Interface replacements in an antibody Fv designed against a DUF2635 protein

The target was a DUF2635 domain-containing protein from Laribacter hongkongensis. Its site comprised a helix bearing arginine and leucine side chains, together with neighbouring nonpolar strands and their flanking loops. All structures and binding effects described here were computed, not measured.

Target sequence: MKTILVIAAPGRVVPQLDLTRVITDAEAVEVPAHTWYLRHLRSGDLLPAEAGDKPAATQPATKRRKGA

Starting Fv sequences: VH: QVQLVQSGAEVKKPGSSVKVSCKASGGSLRNVEISWVRQAPGQGLEWMGGIIPIYDVTNYAQKFQGRVTITADESTSTAYMELSSLRSEDTAVYYCARQLLGRRGGKVDIIWGQGTMVTVSS VL: DIQMTQSPSTLSASVGDRVTITCRASQSVDDELAWYQQKPGKAPKLLIYKASSLQSGVPSRFSGSGSGTEFTLTISSLQPDDFATYYCQQDEGLPLTFGGGTKVEIK

Folding the sequences together gives this model.
């Protein structure tokens, strides 16, 4: 499965498919090119990320910061 | 200001292929999704598939899976749709549409090409 | 696939009439619904996005409402320029799907 590099729009939190992790506006995350993430790119809750953004480990969805 | 310019009309025989181009004049294919939509004479709009060029991610409607190939060339800002094994029911106007991704507030920024008539007849 | 059912398929109305077109989805599309206008020989033109948001440059006589599975497009006072075919389209899920269209004919 192809992967895509995305970051949440400022102030947004988008759950990942595994429900244990989230995507925040602080760090770019590599995710599968799944319909869930593509829909959020179209809606603007996710932004395309470029080389040079900070790809980092995702935060668990159960952390104090809630998935939106 | 960005415009989508499509290649000219084509007349094809059954069993052949057609490749329609869609050039983004005055803009790029970065951070966009390009969709292909067709319309048979007197009929409604039908989504065929799309591509997100920066990721090289394609999605096809199941009806066209195996017959359609959508590609993009970022260096020329041009997307392509190739439909193979043409039949008479593939006679239609084929449109490309470009939507910006990541538009704040969920705003839709979409532009359409002028359409390309493809006629399949023996 | 998410099926989009439009009604009516054809509608005749006079200038000044209030026109309402409906669109039903086979499953919830939340607010991920757009309305397009198309005139013969032309590409579709986006009127409404996110069910109810008016696209820039579209006259305010056009409005959209609904969420989930039921949506409407309303033209508050039909004008001669509004003779066209109207399509709903969902982008909640792939494949993207259009309604069958509603042709508005002006008497």
């Amino acid at each position: 499965m192809k992967t895509i590099l995305v970051i949440a729009a400022p102030g947004r939190v988008v759950p990942q498919l595994d429900l244990t992790r989230v995507i925040t506006d602080a760090e770019a995350v590599e995710v599968p090119a799944h319909t869930w993430y593509l829909r959020h790119l179209r809606s603007g809750d996710l932004l395309p990320a470029e080389a040079g953004d900070k790809p980092a480990a995702t935060q668990p969805a159960t952390k104090r910061r809630k998935g939106a | 200001q960005v415009q989508l310019v499509q290649s000219g009309a084509e007349v094809k025989k059954p069993g052949s292929s057609v490749k329609v181009s869609c050039k983004a004049s005055g803009g790029s294919l970065r951070n966009v999704e390009i969709s292909w939509v067709r319309q048979a004479p007197g009929q409604g709009l039908e989504w065929m598939g799309g591509i997100i060029p920066i990721y090289d991610v394609t999605n096809y409607a199941q009806k066209f899976q195996g017959r359609v190939t959508i590609t993009a060339d970022e260096s020329t800002s041009t997307a392509y749709m190739e439909l193979s094994s043409l039949r008479s029911e593939d006679t239609a106007v084929y449109y490309c549409a470009r939507q910006l991704l990541g538009r704040r507030g969920g705003k839709v920024d979409i532009i359409w090409g002028q359409g390309t008539m493809v006629t399949v007849s023996s | 696939d998410i099926q989009m059912t439009q009604s009516p398929s054809t509608l005749s109305a006079s200038v000044g009439d209030r026109v309402t077109i409906t669109c039903r989805a086979s499953q919830s599309v939340d607010d991920e619904l757009a309305w397009y206008q198309q005139k013969p020989g032309k590409a579709p033109k986006l009127l409404i996005y996110k069910a109810s948001s008016l696209q820039s440059g579209v006259p305010s006589r056009f409005s959209g409402s609904g969420s989930g599975t039921e949506f409407t497009l309303t033209i508050s006072s039909l004008q001669p320029d509004d003779f066209a075919t109207y399509y709903c389209q969902q982008d909640e899920g792939l494949p993207l799907t259009f309604g069958g269209g509603t042709k508005v004919e002006i008497k």

Residues are numbered sequentially along each chain, and those marked heavy or light belong to the antibody. Each mutant was made from the incumbent, the best design so far, and compared with it.

Arginines in place of heavy Glu33 and Tyr55 were predicted to be very harmful to binding. The glutamate had formed a salt bridge with target Arg42, while the tyrosine had rested against target Ile4 and Pro48 and hydrogen-bonded to the Leu5 backbone. The mutant could not be placed reliably on the target. Charge repulsion and lost aromatic packing were both plausible causes.

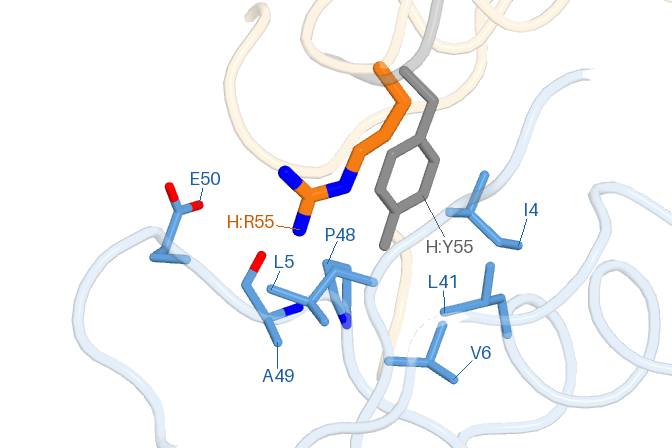
Arginine (orange) in place of heavy Tyr55 (gray), overlaid on the earlier pose near target Ile4, Leu5 and Pro48 (blue). The close-ups each come from a single predicted structure, whose polar contacts are dashed; only those that persist from model to model count as bonds in the text.

The mutant with tryptophan in place of heavy Tyr55, asparagine in place of heavy Gln99 and serine in place of heavy Arg103 showed essentially unchanged predicted binding. Tryptophan lost the tyrosine's hydrogen bonds but extended its packing to target Val6 and Leu41, perhaps an even exchange. The other two positions stayed marginal, and light Asp30 gained a salt bridge to target Arg39.

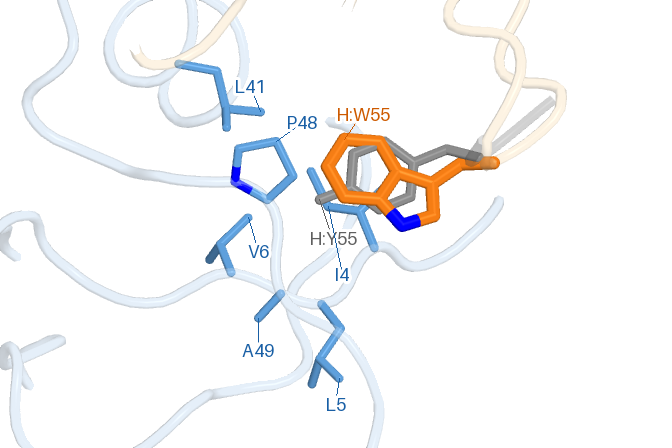
Tryptophan in place of heavy Tyr55, with target Ile4, Val6, Leu41 and Pro48.

With serine in place of heavy Asp56, valine in place of heavy Leu101 and alanine in place of heavy Gly102, the Fv was predicted to fall far short of the incumbent. The original residues had supplied, respectively, a salt bridge to target Lys2, packing against target Leu41 and Arg42, and a backbone hydrogen bond to that leucine. No dependable complex emerged to show which loss mattered most.

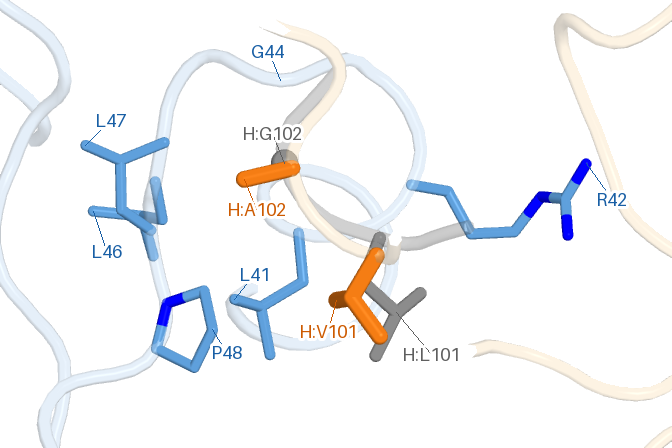
Valine and alanine in place of heavy Leu101 and Gly102, near target Leu41 and Arg42.

Leucine in place of heavy Arg30, glutamate in place of light Asp91 and proline in place of light Leu94 were together about neutral for computed binding. The arginine's salt bridge to target Glu50 disappeared, whereas the glutamate made a backbone hydrogen bond to target Arg42 and the proline met target Thr35. Gains may have offset losses, and the starting design remained the incumbent.

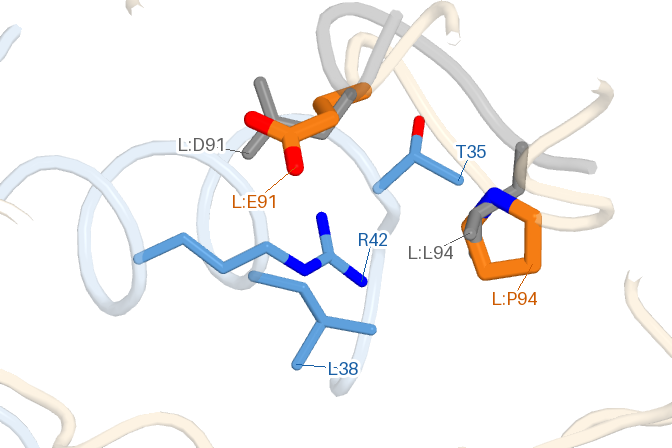
Glutamate and proline in place of light Asp91 and Leu94, with target Thr35, Leu38 and Arg42.

With phenylalanine in place of light Glu92, predicted affinity went up, and this mutant became the incumbent. The glutamate had both packed against target Arg39 and paired with its charge. Phenylalanine kept the packing and exchanged the salt bridge for a backbone hydrogen bond. Aromatic rings associate well with arginine and cost less to desolvate than carboxylates, which may explain the gain.

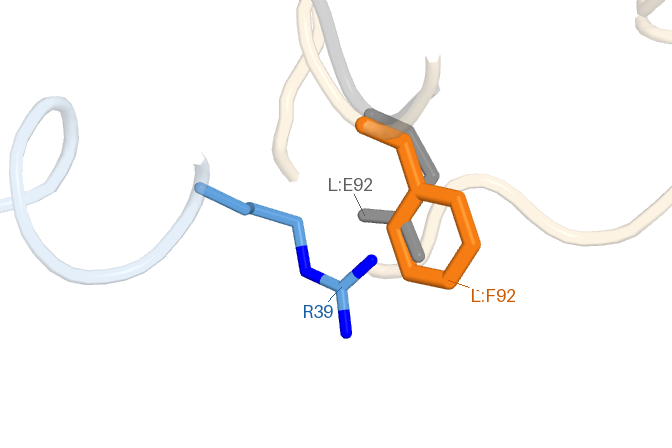
Phenylalanine in place of light Glu92, beside target Arg39.

In the mutant with threonine in place of light Leu94, the modelled hold on the target was stronger, and the replacement was kept. Leucine had only grazed target Thr35, Leu38 and Arg42, and threonine was similarly peripheral. Light Leu96, however, now packed against target Arg42, suggesting that the smaller residue let the loop settle differently.

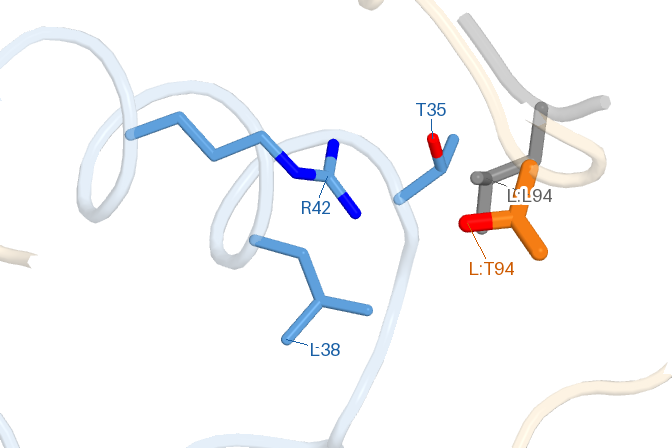
Threonine in place of light Leu94, with target Thr35, Leu38 and Arg42.

For predicted binding, glutamate in place of light Asp30 was inconsequential, and it was not retained. Neither acid made a persistent contact, so the extra length apparently offered little in this setting.

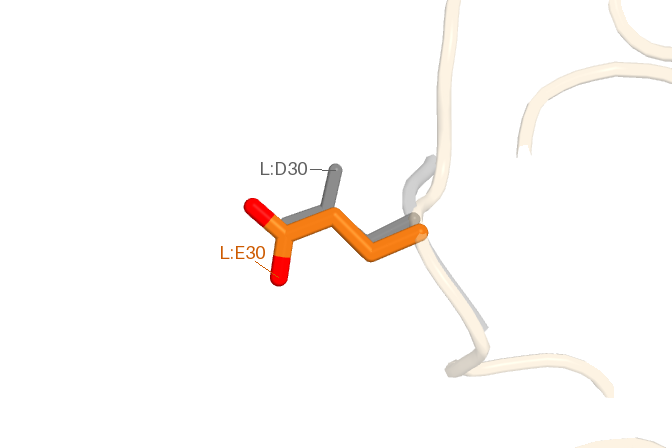
Glutamate in place of light Asp30, with no target residue close enough to draw.

The mutant with glutamate in place of light Phe92, serine in place of light Gly93 and leucine in place of light Thr94 showed much poorer predicted binding. Light Glu92 and Glu32 formed salt bridges to target Arg39, but the aromatic contact vanished, as did the packing of light Leu96 against target Arg42. Undoing both earlier gains probably explained the decline, although the serine, which like glycine only brushed target Thr35, could have contributed.

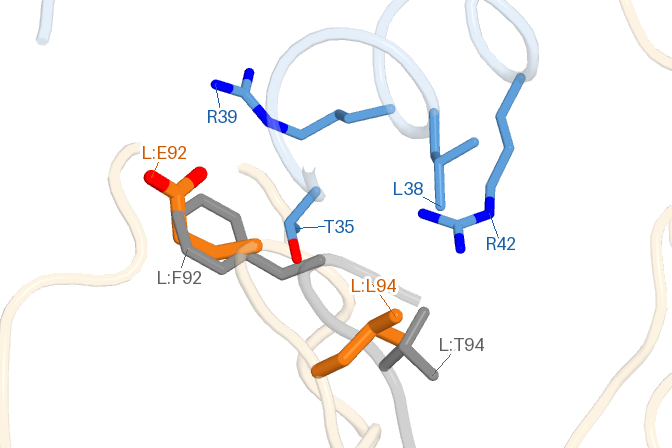
Glutamate and leucine in place of light Phe92 and Thr94, near target Thr35, Arg39 and Arg42.

With tyrosine in place of heavy Asp56 and glutamine in place of heavy Leu101, the Fv was predicted to underperform the incumbent by a wide margin, and its position on the target was uncertain. Again the acid facing target Lys2 and the leucine against target Leu41 had been removed together, suggesting that at least one was important.

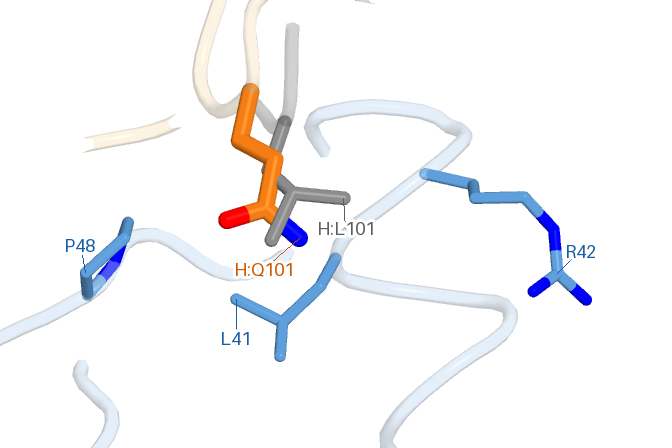
Glutamine in place of heavy Leu101, with target Leu41, Arg42 and Pro48.

Tryptophans in place of heavy Tyr55 and Arg104 were roughly neutral for modelled binding. The first again reached target Leu41 while giving up the hydrogen bond to target Leu5, and heavy Ile54 lost contact with target Pro48. The second, like the arginine it replaced, found no lasting partner. The nonpolar patch seemed to accept either aromatic ring.

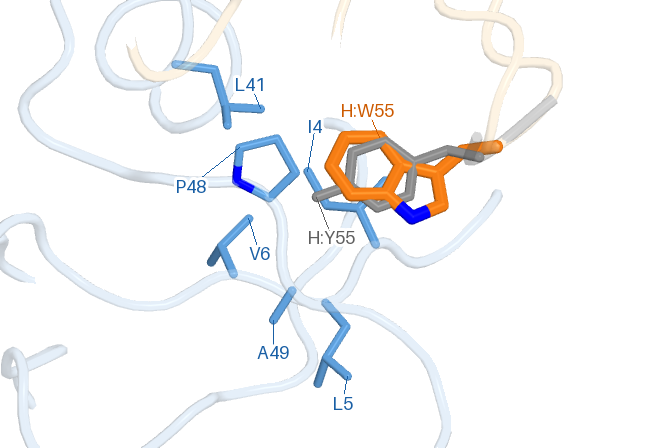
Tryptophan in place of heavy Tyr55, beside target Ile4, Leu5, Leu41 and Pro48.

With arginine in place of heavy Gly106 and tyrosine in place of light Thr94, predicted affinity held about steady, and the incumbent stood. The tyrosine lay against target Leu38 and hydrogen-bonded to target Arg42, but the glycine's backbone bond to target Ser43 was lost. Heavy Arg104 also approached the like charge of target Arg12, so opposing effects may have cancelled.

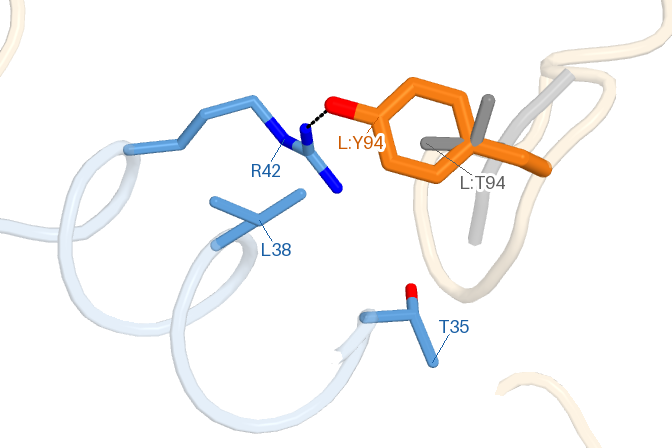
Tyrosine in place of light Thr94, with target Thr35, Leu38 and Arg42.

In the mutant with aspartate in place of heavy Lys107, glutamate in place of light Asp30 and aspartate in place of light Glu32, the computed hold was stronger, and all three were carried forward. Both light-chain acids now formed salt bridges with target Arg39, which light Glu32 had merely packed against. Light Thr94 gained a backbone hydrogen bond to target Thr35, while light Phe92 lost its own to Arg39. Heavy position 107 had no stable contact before or after. Since light Glu30 had been neutral alone, any benefit from it presumably depended on the accompanying replacements.

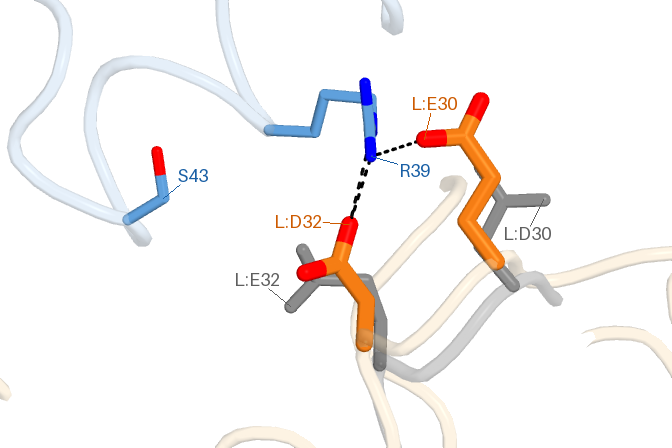
Glutamate and aspartate in place of light Asp30 and Glu32, near target Arg39 and Ser43.

Arginine in place of heavy Leu100 and proline in place of heavy Val108 were beneficial for predicted binding, and both entered the incumbent. Neither position engaged the target steadily in either design, so direct contacts did not explain the result. Heavy Gly106 recovered a backbone bond to target Ser43 that had lapsed, and light Asp91 packed against target Arg42, although light Thr94 lost its bond to target Thr35. A change in the shape or rigidity of the third heavy-chain binding loop was one possible cause.

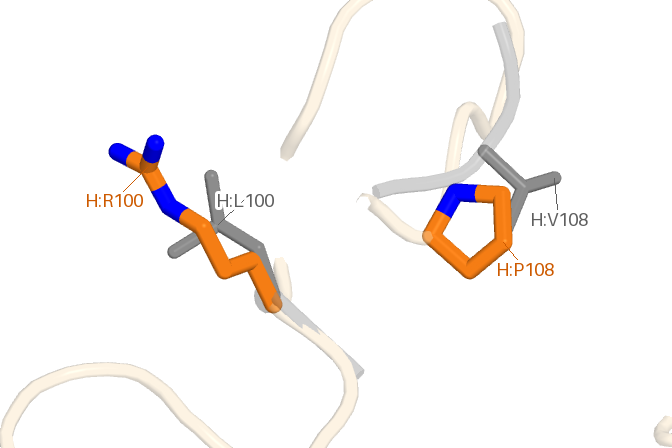
Arginine and proline in place of heavy Leu100 and Val108, with no target residue near enough to show.

The mutant with phenylalanine in place of heavy Leu101 showed poorer predicted binding and was set aside. The ring preserved the packing against target Leu41 and Arg42 and also reached Pro48. However, heavy Gly102, heavy Gly106 and light Asp91 lost their backbone hydrogen bonds to the target helix, suggesting that the added bulk displaced the surrounding loops.

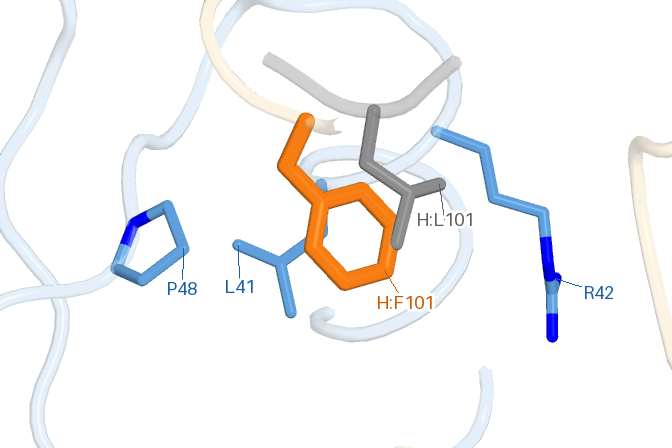
Phenylalanine in place of heavy Leu101, with target Leu41, Arg42 and Pro48.

With methionine in place of heavy Arg103 and arginine in place of light Asp91, the Fv was expected to bind less well than the incumbent. The methionine remained at the fringe, near target Ser43 and Gly44. The new arginine lost the aspartate's packing and backbone hydrogen bond to target Arg42, which heavy Gln99 engaged instead. Repulsion between the arginines was a likely factor, though the replacements were not tested separately.

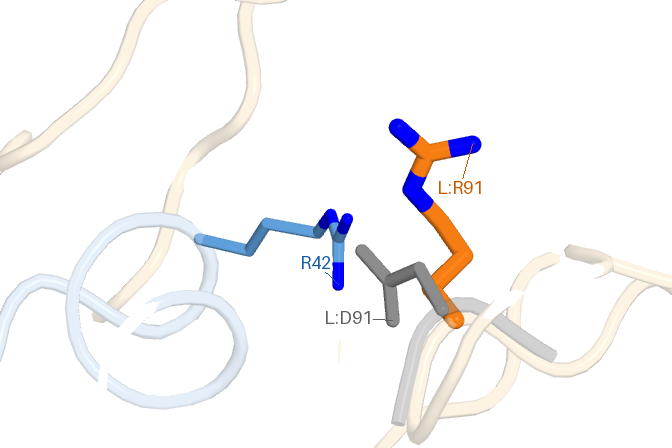
Arginine in place of light Asp91, beside target Arg42.

The best design overall carried heavy Arg100, Asp107 and Pro108 with light Glu30, Asp32, Phe92 and Thr94. Its interface was modelled with confidence, and its predicted binding was far better than that of the starting Fv.

Final Fv sequences: VH: QVQLVQSGAEVKKPGSSVKVSCKASGGSLRNVEISWVRQAPGQGLEWMGGIIPIYDVTNYAQKFQGRVTITADESTSTAYMELSSLRSEDTAVYYCARQRLGRRGGDPDIIWGQGTMVTVSS VL: DIQMTQSPSTLSASVGDRVTITCRASQSVEDDLAWYQQKPGKAPKLLIYKASSLQSGVPSRFSGSGSGTEFTLTISSLQPDDFATYYCQQDFGTPLTFGGGTKVEIK

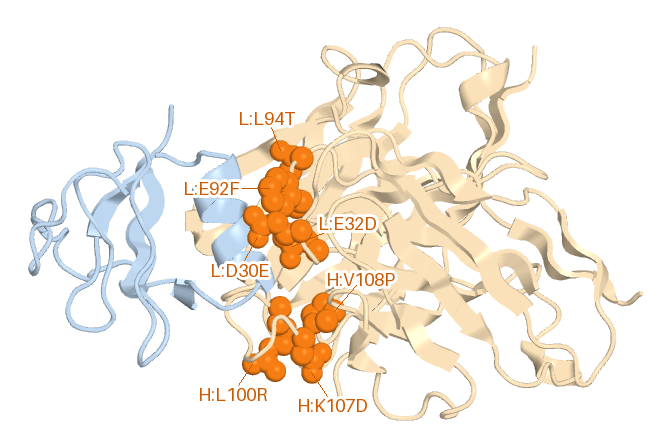
The final complex, with the target pale blue, the Fv pale orange and side chains that differ from the start as orange spheres.

Taken together, the predictions favoured a binder that surrounded the target helix's arginines with acidic and nonpolar groups. Target Arg39 was best served by acids at light positions 30 and 32 and an aromatic ring at light 92, while target Arg42 was met by heavy Glu33, light Asp91 and light Leu96. The heavy chain also carried the interface through tyrosine or tryptophan at 55 over target Ile4 and Pro48, an acid at 56 facing target Lys2, leucine at 101 against target Leu41, and backbone hydrogen bonds from glycines 102 and 106. Threonine was preferred to leucine at light 94, and heavy Arg100 with Pro108 appeared to help indirectly. The predictions argued against extra bulk at heavy 101 and, on the evidence of combined replacements, against positive charge facing target Arg42 or the joint loss of heavy Asp56 and Leu101.